The target was a short-chain dehydrogenase from Pseudomonas, or possibly one domain of it: MNGYIPLHSTATEHPVLLIDSSASLVDLLVCADRRVRAIHKLMNSLSCMTARTADESDLFQIADIASLLLSDGVALLDVAQGKALQG

The starting design was a 67-residue minibinder: MRELLLREYDRLLDRAEALRELVAALSTYKVSYNRLKRRGEADEEAREELRRAEERVAEAFRRVREA

Predicted complex (target, then binder):
Amino acid sequence: MNGYIPLHSTATEHPVLLIDSSASLVDLLVCADRRVRAIHKLMNSLSCMTARTADESDLFQIADIASLLLSDGVALLDVAQGKALQG
Amino acid sequence: MRELLLREYDRLLDRAEALRELVAALSTYKVSYNRLKRRGEADEEAREELRRAEERVAEAFRRVREA
Repeated sequence: MNGYIPLHSTATEHPVLLIDSSASLVDLLVCADRRVRAIHKLMNSLSCMTARTADESDLFQIADIASLLLSDGVALLDVAQGKALQG
Repeated sequence: MRELLLREYDRLLDRAEALRELVAALSTYKVSYNRLKRRGEADEEAREELRRAEERVAEAFRRVREA
């Protein structure tokens, strides 16, 4: 099966980034984990530093970056859930 | 094996939900911060709104650390 599910994180008129829905459940979860883990580490580091160094505009820009990666991570989890329910 | 994958899915979902809340809290904080700048620091309602948003952000960070 050669199904592709578009990612809407780029907000482009034509989706450019796609999830290959034929990927194994394990591979989908690995990709989701990488994105969620990266944000998790970033936010944990940020929470240790916010009282002394973070500017409010930096926090907002970092939140925007986190939103992009998280959107992709959740999309991967949704595909994984759908694949698991089919089996 | 299926049970193992379902546990991993649940773990990732829990972490993603904590991060979603943090992102939402930061978005609310941004709105409150900009409103206070626009209205001026003497505006008691805007200051209280910002204080509540700061508390939500702090709680969201705690949840992320625990996830």

The site was a helical surface on the target, where nonpolar residues such as Leu29, Val36, Met43, Phe60, Leu70 and Leu77 lay among polar ones such as Asp33, His40 and Glu56. The binder laid its first helix along this surface, while its second helix reached the target's His40, Met43 and Ser47. All structures and binding outcomes here were computed, not measured.

## Variant 1: Leu12Ile and Leu26His

The Leu12Ile/Leu26His mutant was predicted to bind less avidly than the starting design, which remained the running best. Leu12 had rested against the target's Asp33 and Leu77, and Leu26 against its Ala63. The variant could not be placed reliably on the target. A polar histidine may have suited the nonpolar patch poorly, though isoleucine's different branching could also have mattered.

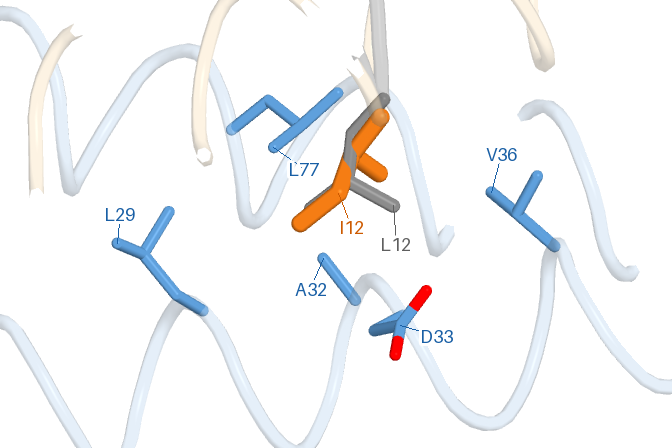
Leu12Ile near the target's Asp33 and Leu77, with the old side chain gray, the new one orange and target residues blue. Each close-up shows one of several predicted models, with close polar atoms joined by dashes; a bond that most other predictions lack is treated as absent in the text.

## Variant 2: Leu12Phe and Ala16Val

The predicted outcome of Leu12Phe with Ala16Val was a large loss, and no dependable binding arrangement emerged. Ala16 had only grazed the target's Val36, Leu70 and Val74. Both substitutions added bulk on neighboring turns of the first helix, so together they may have held it away from the target.

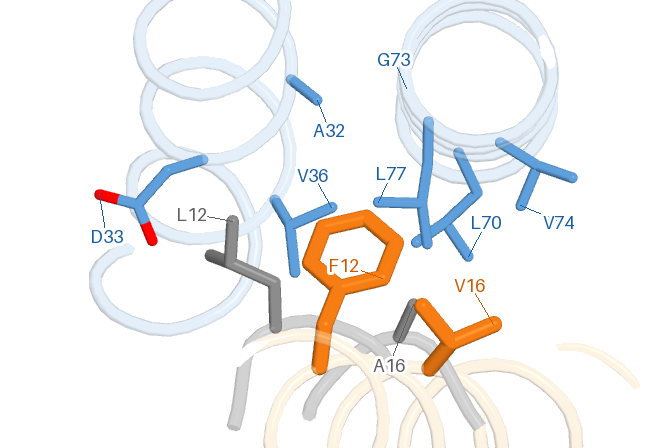
Leu12Phe and Ala16Val near the target's Asp33, Val36, Val74 and Leu77.

## Variant 3: Tyr9Phe

Introduced into the binder, Tyr9Phe lowered the predicted affinity and left the complex uncertain. Tyr9 had lain against the target's Leu29, Leu77 and Gln81. Only the hydroxyl was removed, suggesting that a polar tip was useful near the glutamine, although no hydrogen bond had been identified there.

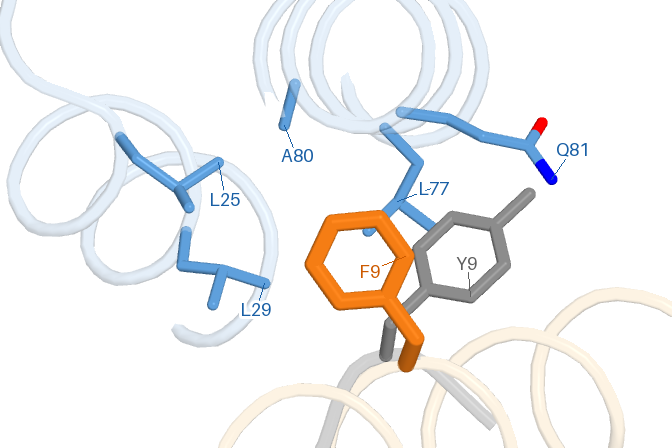
Tyr9Phe near the target's Leu29, Leu77 and Gln81.

## Variant 4: Leu22Met and Tyr29Val

Swapping in Leu22Met and Tyr29Val was expected to weaken binding, and the variant found no convincing position. Leu22 had touched the target's Met43, and Tyr29 its Glu56 and Phe60. Valine may have been too short to span that pair, but its effect could not be separated from the methionine's.

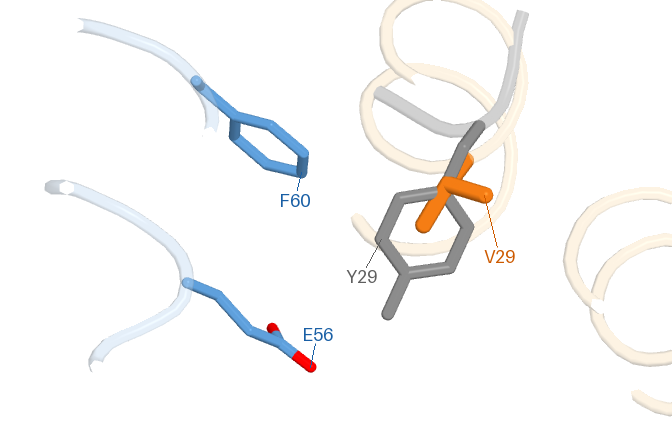
Tyr29Val beside the target's Glu56 and Phe60.

## Variant 5: Leu12Thr and Leu26Ile

The Leu12Thr/Leu26Ile mutant was predicted to bind more avidly and became the running best. Thr12 kept contact with the target's Leu77 and traded Asp33 for Val36. Ile26 kept the target's Ala63 and added Leu59 and Phe60. The target's Val36 also gained the binder's Ala16 as a partner in place of Arg15. A smaller residue at 12 may have let the helix settle while isoleucine filled the nonpolar patch, but neither earned the credit alone.

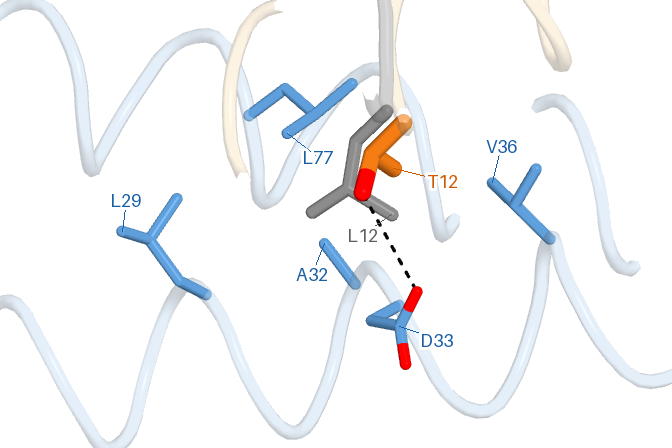
Leu12Thr near the target's Asp33, Val36 and Leu77.

## Variant 6: Ile26Ala

The computed outcome of Ile26Ala was a large loss, with no trustworthy model of the complex. Alanine's methyl group probably could not cover the target's Leu59, Phe60 and Ala63 as isoleucine had. This lone substitution pointed to a need for nonpolar bulk at 26.

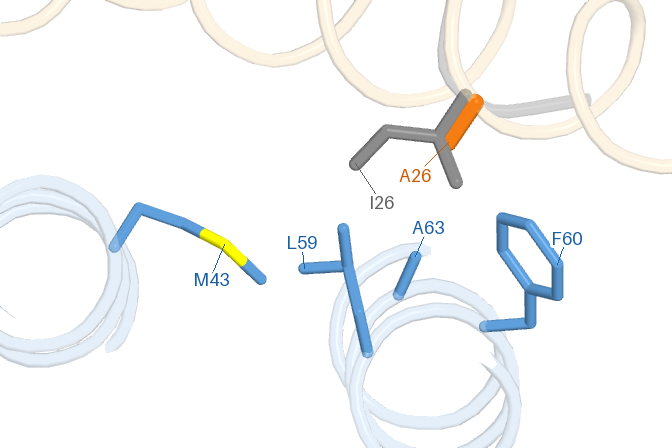
Ile26Ala near the target's Leu59, Phe60 and Ala63.

## Variant 7: Tyr9Trp and Ala16Lys

Together, Tyr9Trp and Ala16Lys severely compromised the predicted affinity, and the binder's placement became unclear. Tryptophan may have been too large for Tyr9's place by the target's Leu29, Leu77 and Gln81. Lysine put a long, charged chain where Ala16 had met the target's nonpolar Val36. Either could have been responsible.

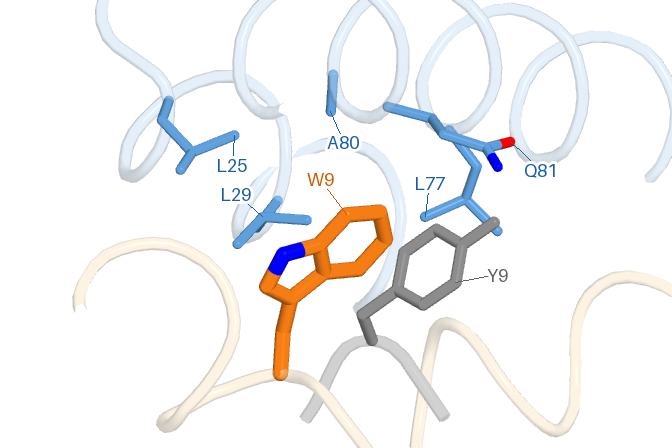
Tyr9Trp near the target's Leu29, Leu77 and Gln81.

## Variant 8: Leu19Phe and Val64Ile

Swapping in Leu19Phe and Val64Ile was expected to leave a much weaker binder, and it yielded no reliable complex. Leu19 had nestled among the target's Ile39, His40, Met43 and Leu70, where a rigid ring might not fit. Val64 had made a backbone hydrogen bond with that same histidine, which a larger side chain could have disturbed indirectly.

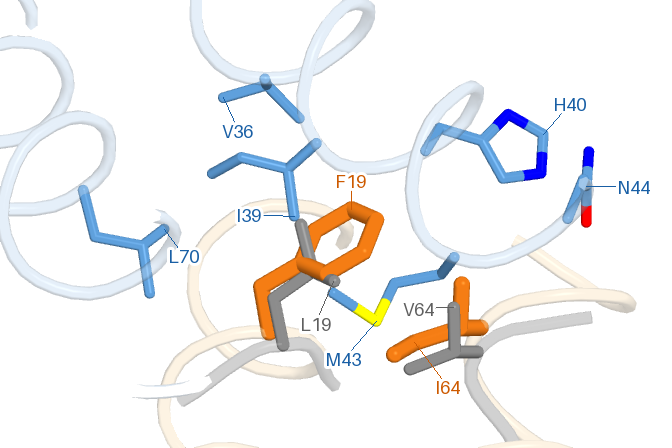
Leu19Phe and Val64Ile near the target's Ile39, His40, Met43 and Leu70.

## Variant 9: Leu19Phe and Leu22Lys

The Leu19Phe/Leu22Lys mutant was predicted to bind far less avidly than the running best, again without a settled position. Lysine brought a charge to Leu22's greasy contact with the target's Met43. Phe19 was common to this variant and the previous one, which cast suspicion on the ring without isolating it.

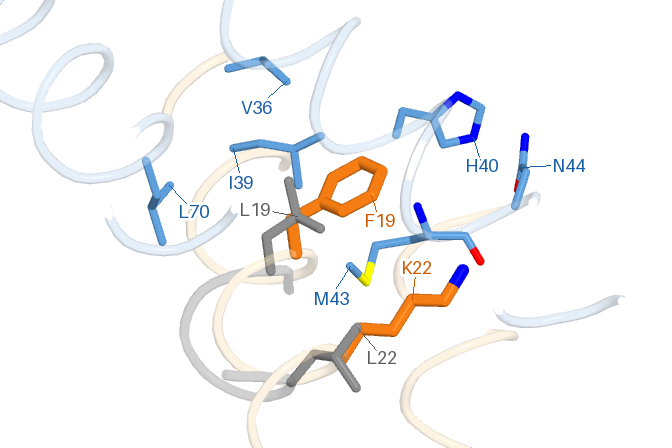
Leu19Phe and Leu22Lys near the target's Ile39, His40, Met43 and Leu70.

## Variant 10: Leu5Lys and Leu22Gln

The modelled outcome of Leu5Lys with Leu22Gln was a large loss, leaving the binding arrangement unresolved. Leu5 had covered the target's Val26 and Leu29, and Leu22 its Met43. Both replacements set polar groups against hydrophobic surface, which probably offered little return for shedding their water.

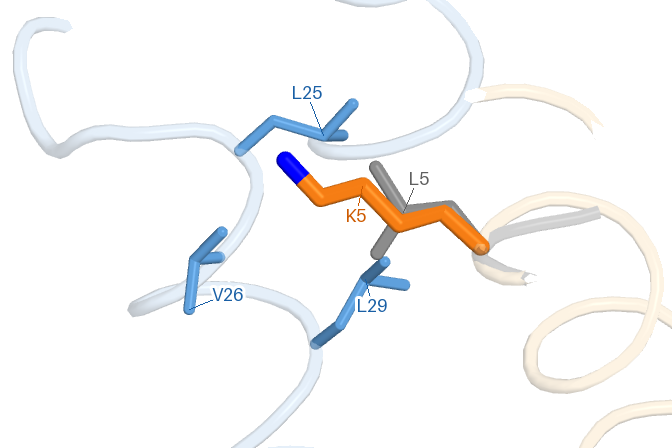
Leu5Lys near the target's Leu25, Val26 and Leu29.

## Variant 11: Tyr9Lys and Arg65Met

Introduced together, Tyr9Lys and Arg65Met sharply reduced the predicted affinity, and no credible complex formed. Lysine lacked the flat ring that had faced the target's Leu29 and Leu77, and methionine could not replace Arg65's hydrogen bond to the target's Ser47. Either change may have contributed.

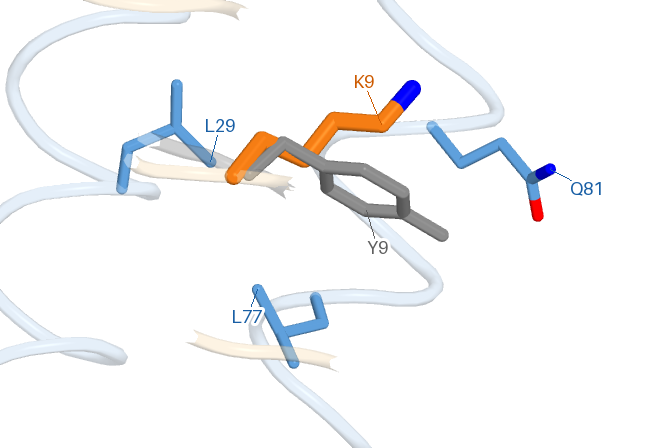
Tyr9Lys, laid onto the earlier design's pose, near the target's Leu29, Leu77 and Gln81.

## Variant 12: Arg20Glu

Swapping in Arg20Glu was expected to strengthen binding, and it was carried into the running best. Arg20 had by then only brushed the target's Leu70 and Val74, whereas Glu20 sat against Leu70. No salt bridge appeared, so the benefit may have come from a better fit of the shorter side chain.

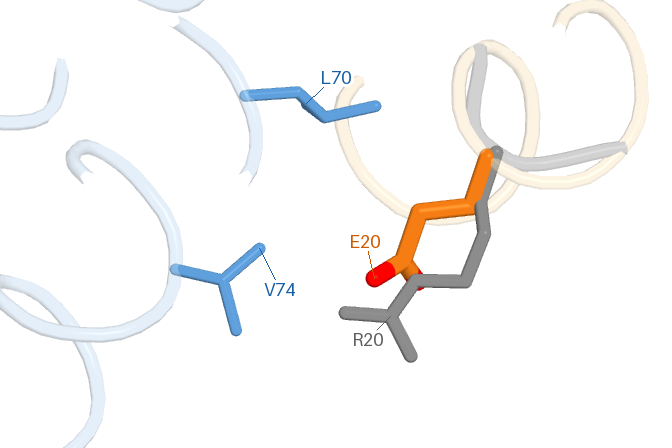
Arg20Glu beside the target's Leu70 and Val74.

## Variant 13: Arg11His and Phe61Tyr

The Arg11His/Phe61Tyr mutant was predicted to bind much less avidly than the running best. Arg11, originally paired with the target's Asp33, had come to lie near the like charge of its Arg37, and His11 made no lasting contact. Tyr61 kept Phe61's contacts with the target's Met43 and Ser47, but the binder's Tyr29 lost touch with the target's Leu59. The added hydroxyl may have disturbed nearby packing, though these contacts hardly explained so large a drop.

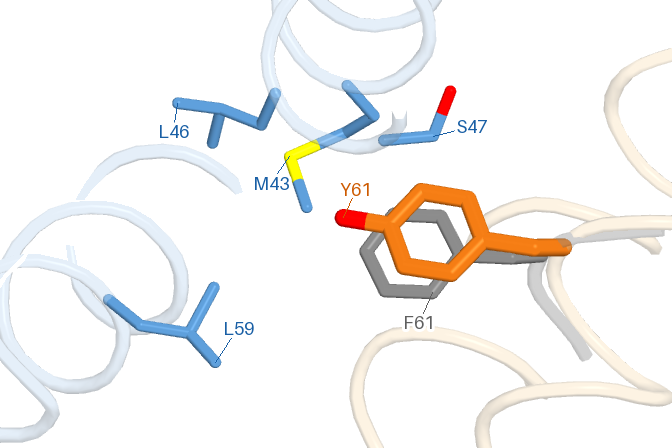
Phe61Tyr near the target's Met43, Ser47 and Leu59.

## Variant 14: Leu5Phe and Val23Arg

The predicted outcome of Leu5Phe with Val23Arg was a large loss, and the binder could not be positioned with confidence. Val23 had lightly touched the target's Ala63, Ala66, Ser67 and Leu70, perhaps leaving too little room for arginine. Phenylalanine might also have fitted less well than Leu5 against the target's Leu25, Val26 and Leu29.

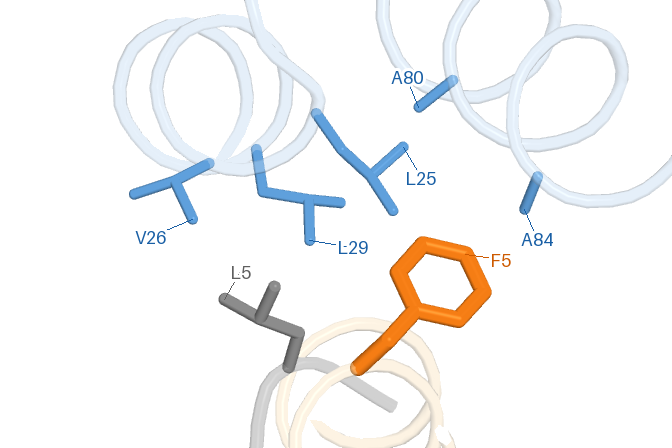
Leu5Phe near the target's Leu25, Val26 and Leu29.

## Variant 15: Arg7Glu

Introduced into the binder, Arg7Glu roughly conserved the predicted affinity and was not carried forward. Neither side chain made persistent contact with the target, which probably explained why reversing the charge mattered so little.

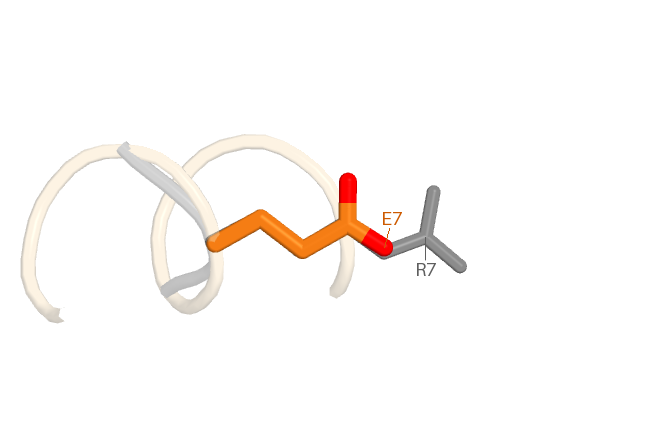
Arg7Glu, with no target residue close enough to be drawn.

## Variant 16: Glu54Arg and Ala67Val

Swapping in Glu54Arg and Ala67Val was expected to give a stronger binder, and both joined the running best. Position 54, on the second helix, stayed clear of the target, and Val67, at the binder's tail, merely grazed the target's His40 as alanine had. The binder's Glu8 came near the target's Asp33, a normally unfavorable pairing of like charges. These contacts did not explain the gain.

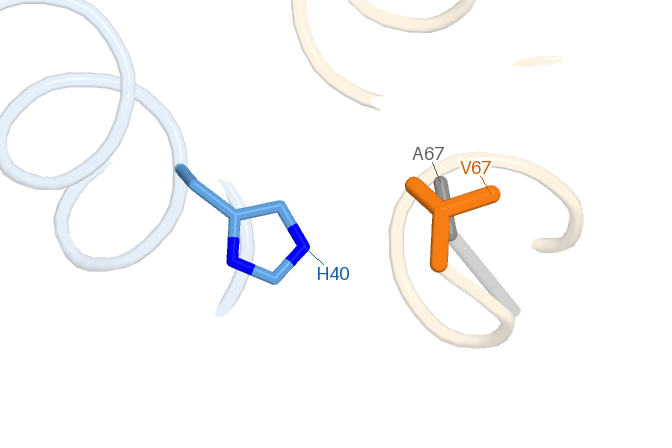
Ala67Val beside the target's His40.

## Variant 17: Lys30Glu

The Lys30Glu mutant was predicted to bind about as well as the running best, which stayed unchanged. Glu30 preserved lysine's contact with the target's Phe60 but brought a negative charge near its Asp64. The contact probably relied on the carbon stem common to both side chains, and the repulsion seemed to cost little.

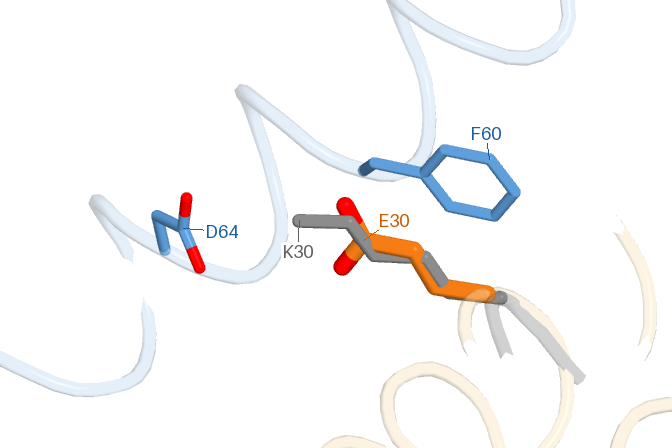
Lys30Glu near the target's Phe60 and Asp64.

## Variant 18: Tyr29Gln and Lys30Glu

The computed outcome of Tyr29Gln with Lys30Glu was essentially no change, and neither was kept. Gln29 retained tyrosine's hydrogen bond to the target's Glu56 and its contact with Phe60. It gave up packing against Glu56 and Leu59, but the binder's Phe61 picked up the latter, and Glu30 behaved as before. Position 29 thus seemed able to do without a ring if it could still donate a hydrogen bond, which the earlier valine could not.

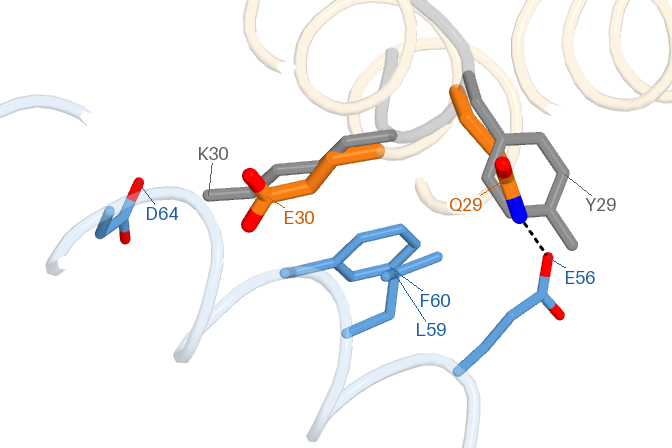
Tyr29Gln and Lys30Glu near the target's Glu56, Leu59, Phe60 and Asp64.

## What the target favored

The overall best was variant 16, carrying Leu12Thr, Arg20Glu, Leu26Ile, Glu54Arg and Ala67Val: MRELLLREYDRTLDRAEALEELVAAISTYKVSYNRLKRRGEADEEAREELRRARERVAEAFRRVREV

It was predicted to bind far better than the starting design, through a confidently modelled interface.

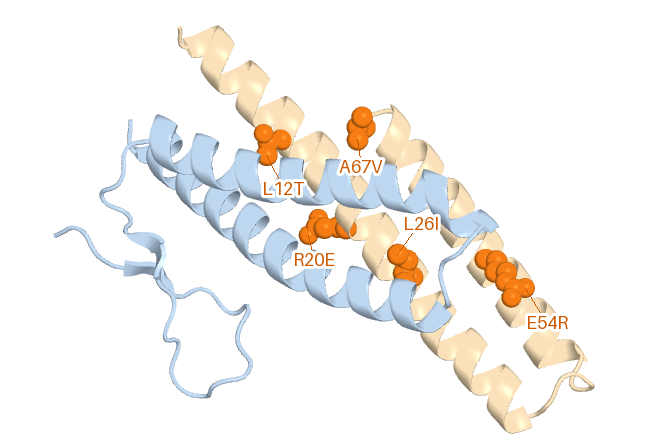
The final complex, with the target pale blue, the binder pale orange and side chains that differ from the start as orange spheres.

The predictions favored a stripe of closely fitting side chains along the binder's first helix. Leu5 and Tyr9 covered the area around the target's Leu29, Leu19 and Leu22 met its Met43, and Ile26 filled the patch formed by its Leu59, Phe60 and Ala63. Single substitutions gave the firmest evidence, supporting tyrosine's hydroxyl at 9, nonpolar bulk at 26, and glutamate over arginine at 20.

Paired substitutions tentatively favored small residues at 12, 16 and 23, with Thr12 hydrogen bonding to the target's Asp33 in the final model. They also favored a hydrogen bond donor at 29 for the target's Glu56. From the second helix, Phe61 lay against the target's Met43 and Ser47, and Val64 made a backbone hydrogen bond with its His40.

Positions 7 and 30 tolerated charge reversal. Although the paired variants left individual blame uncertain, the predictions argued against larger rings at 5, 9, 12 and 19, and against charged or polar side chains in place of the nonpolar ones at 5, 16, 22, 23 and 26.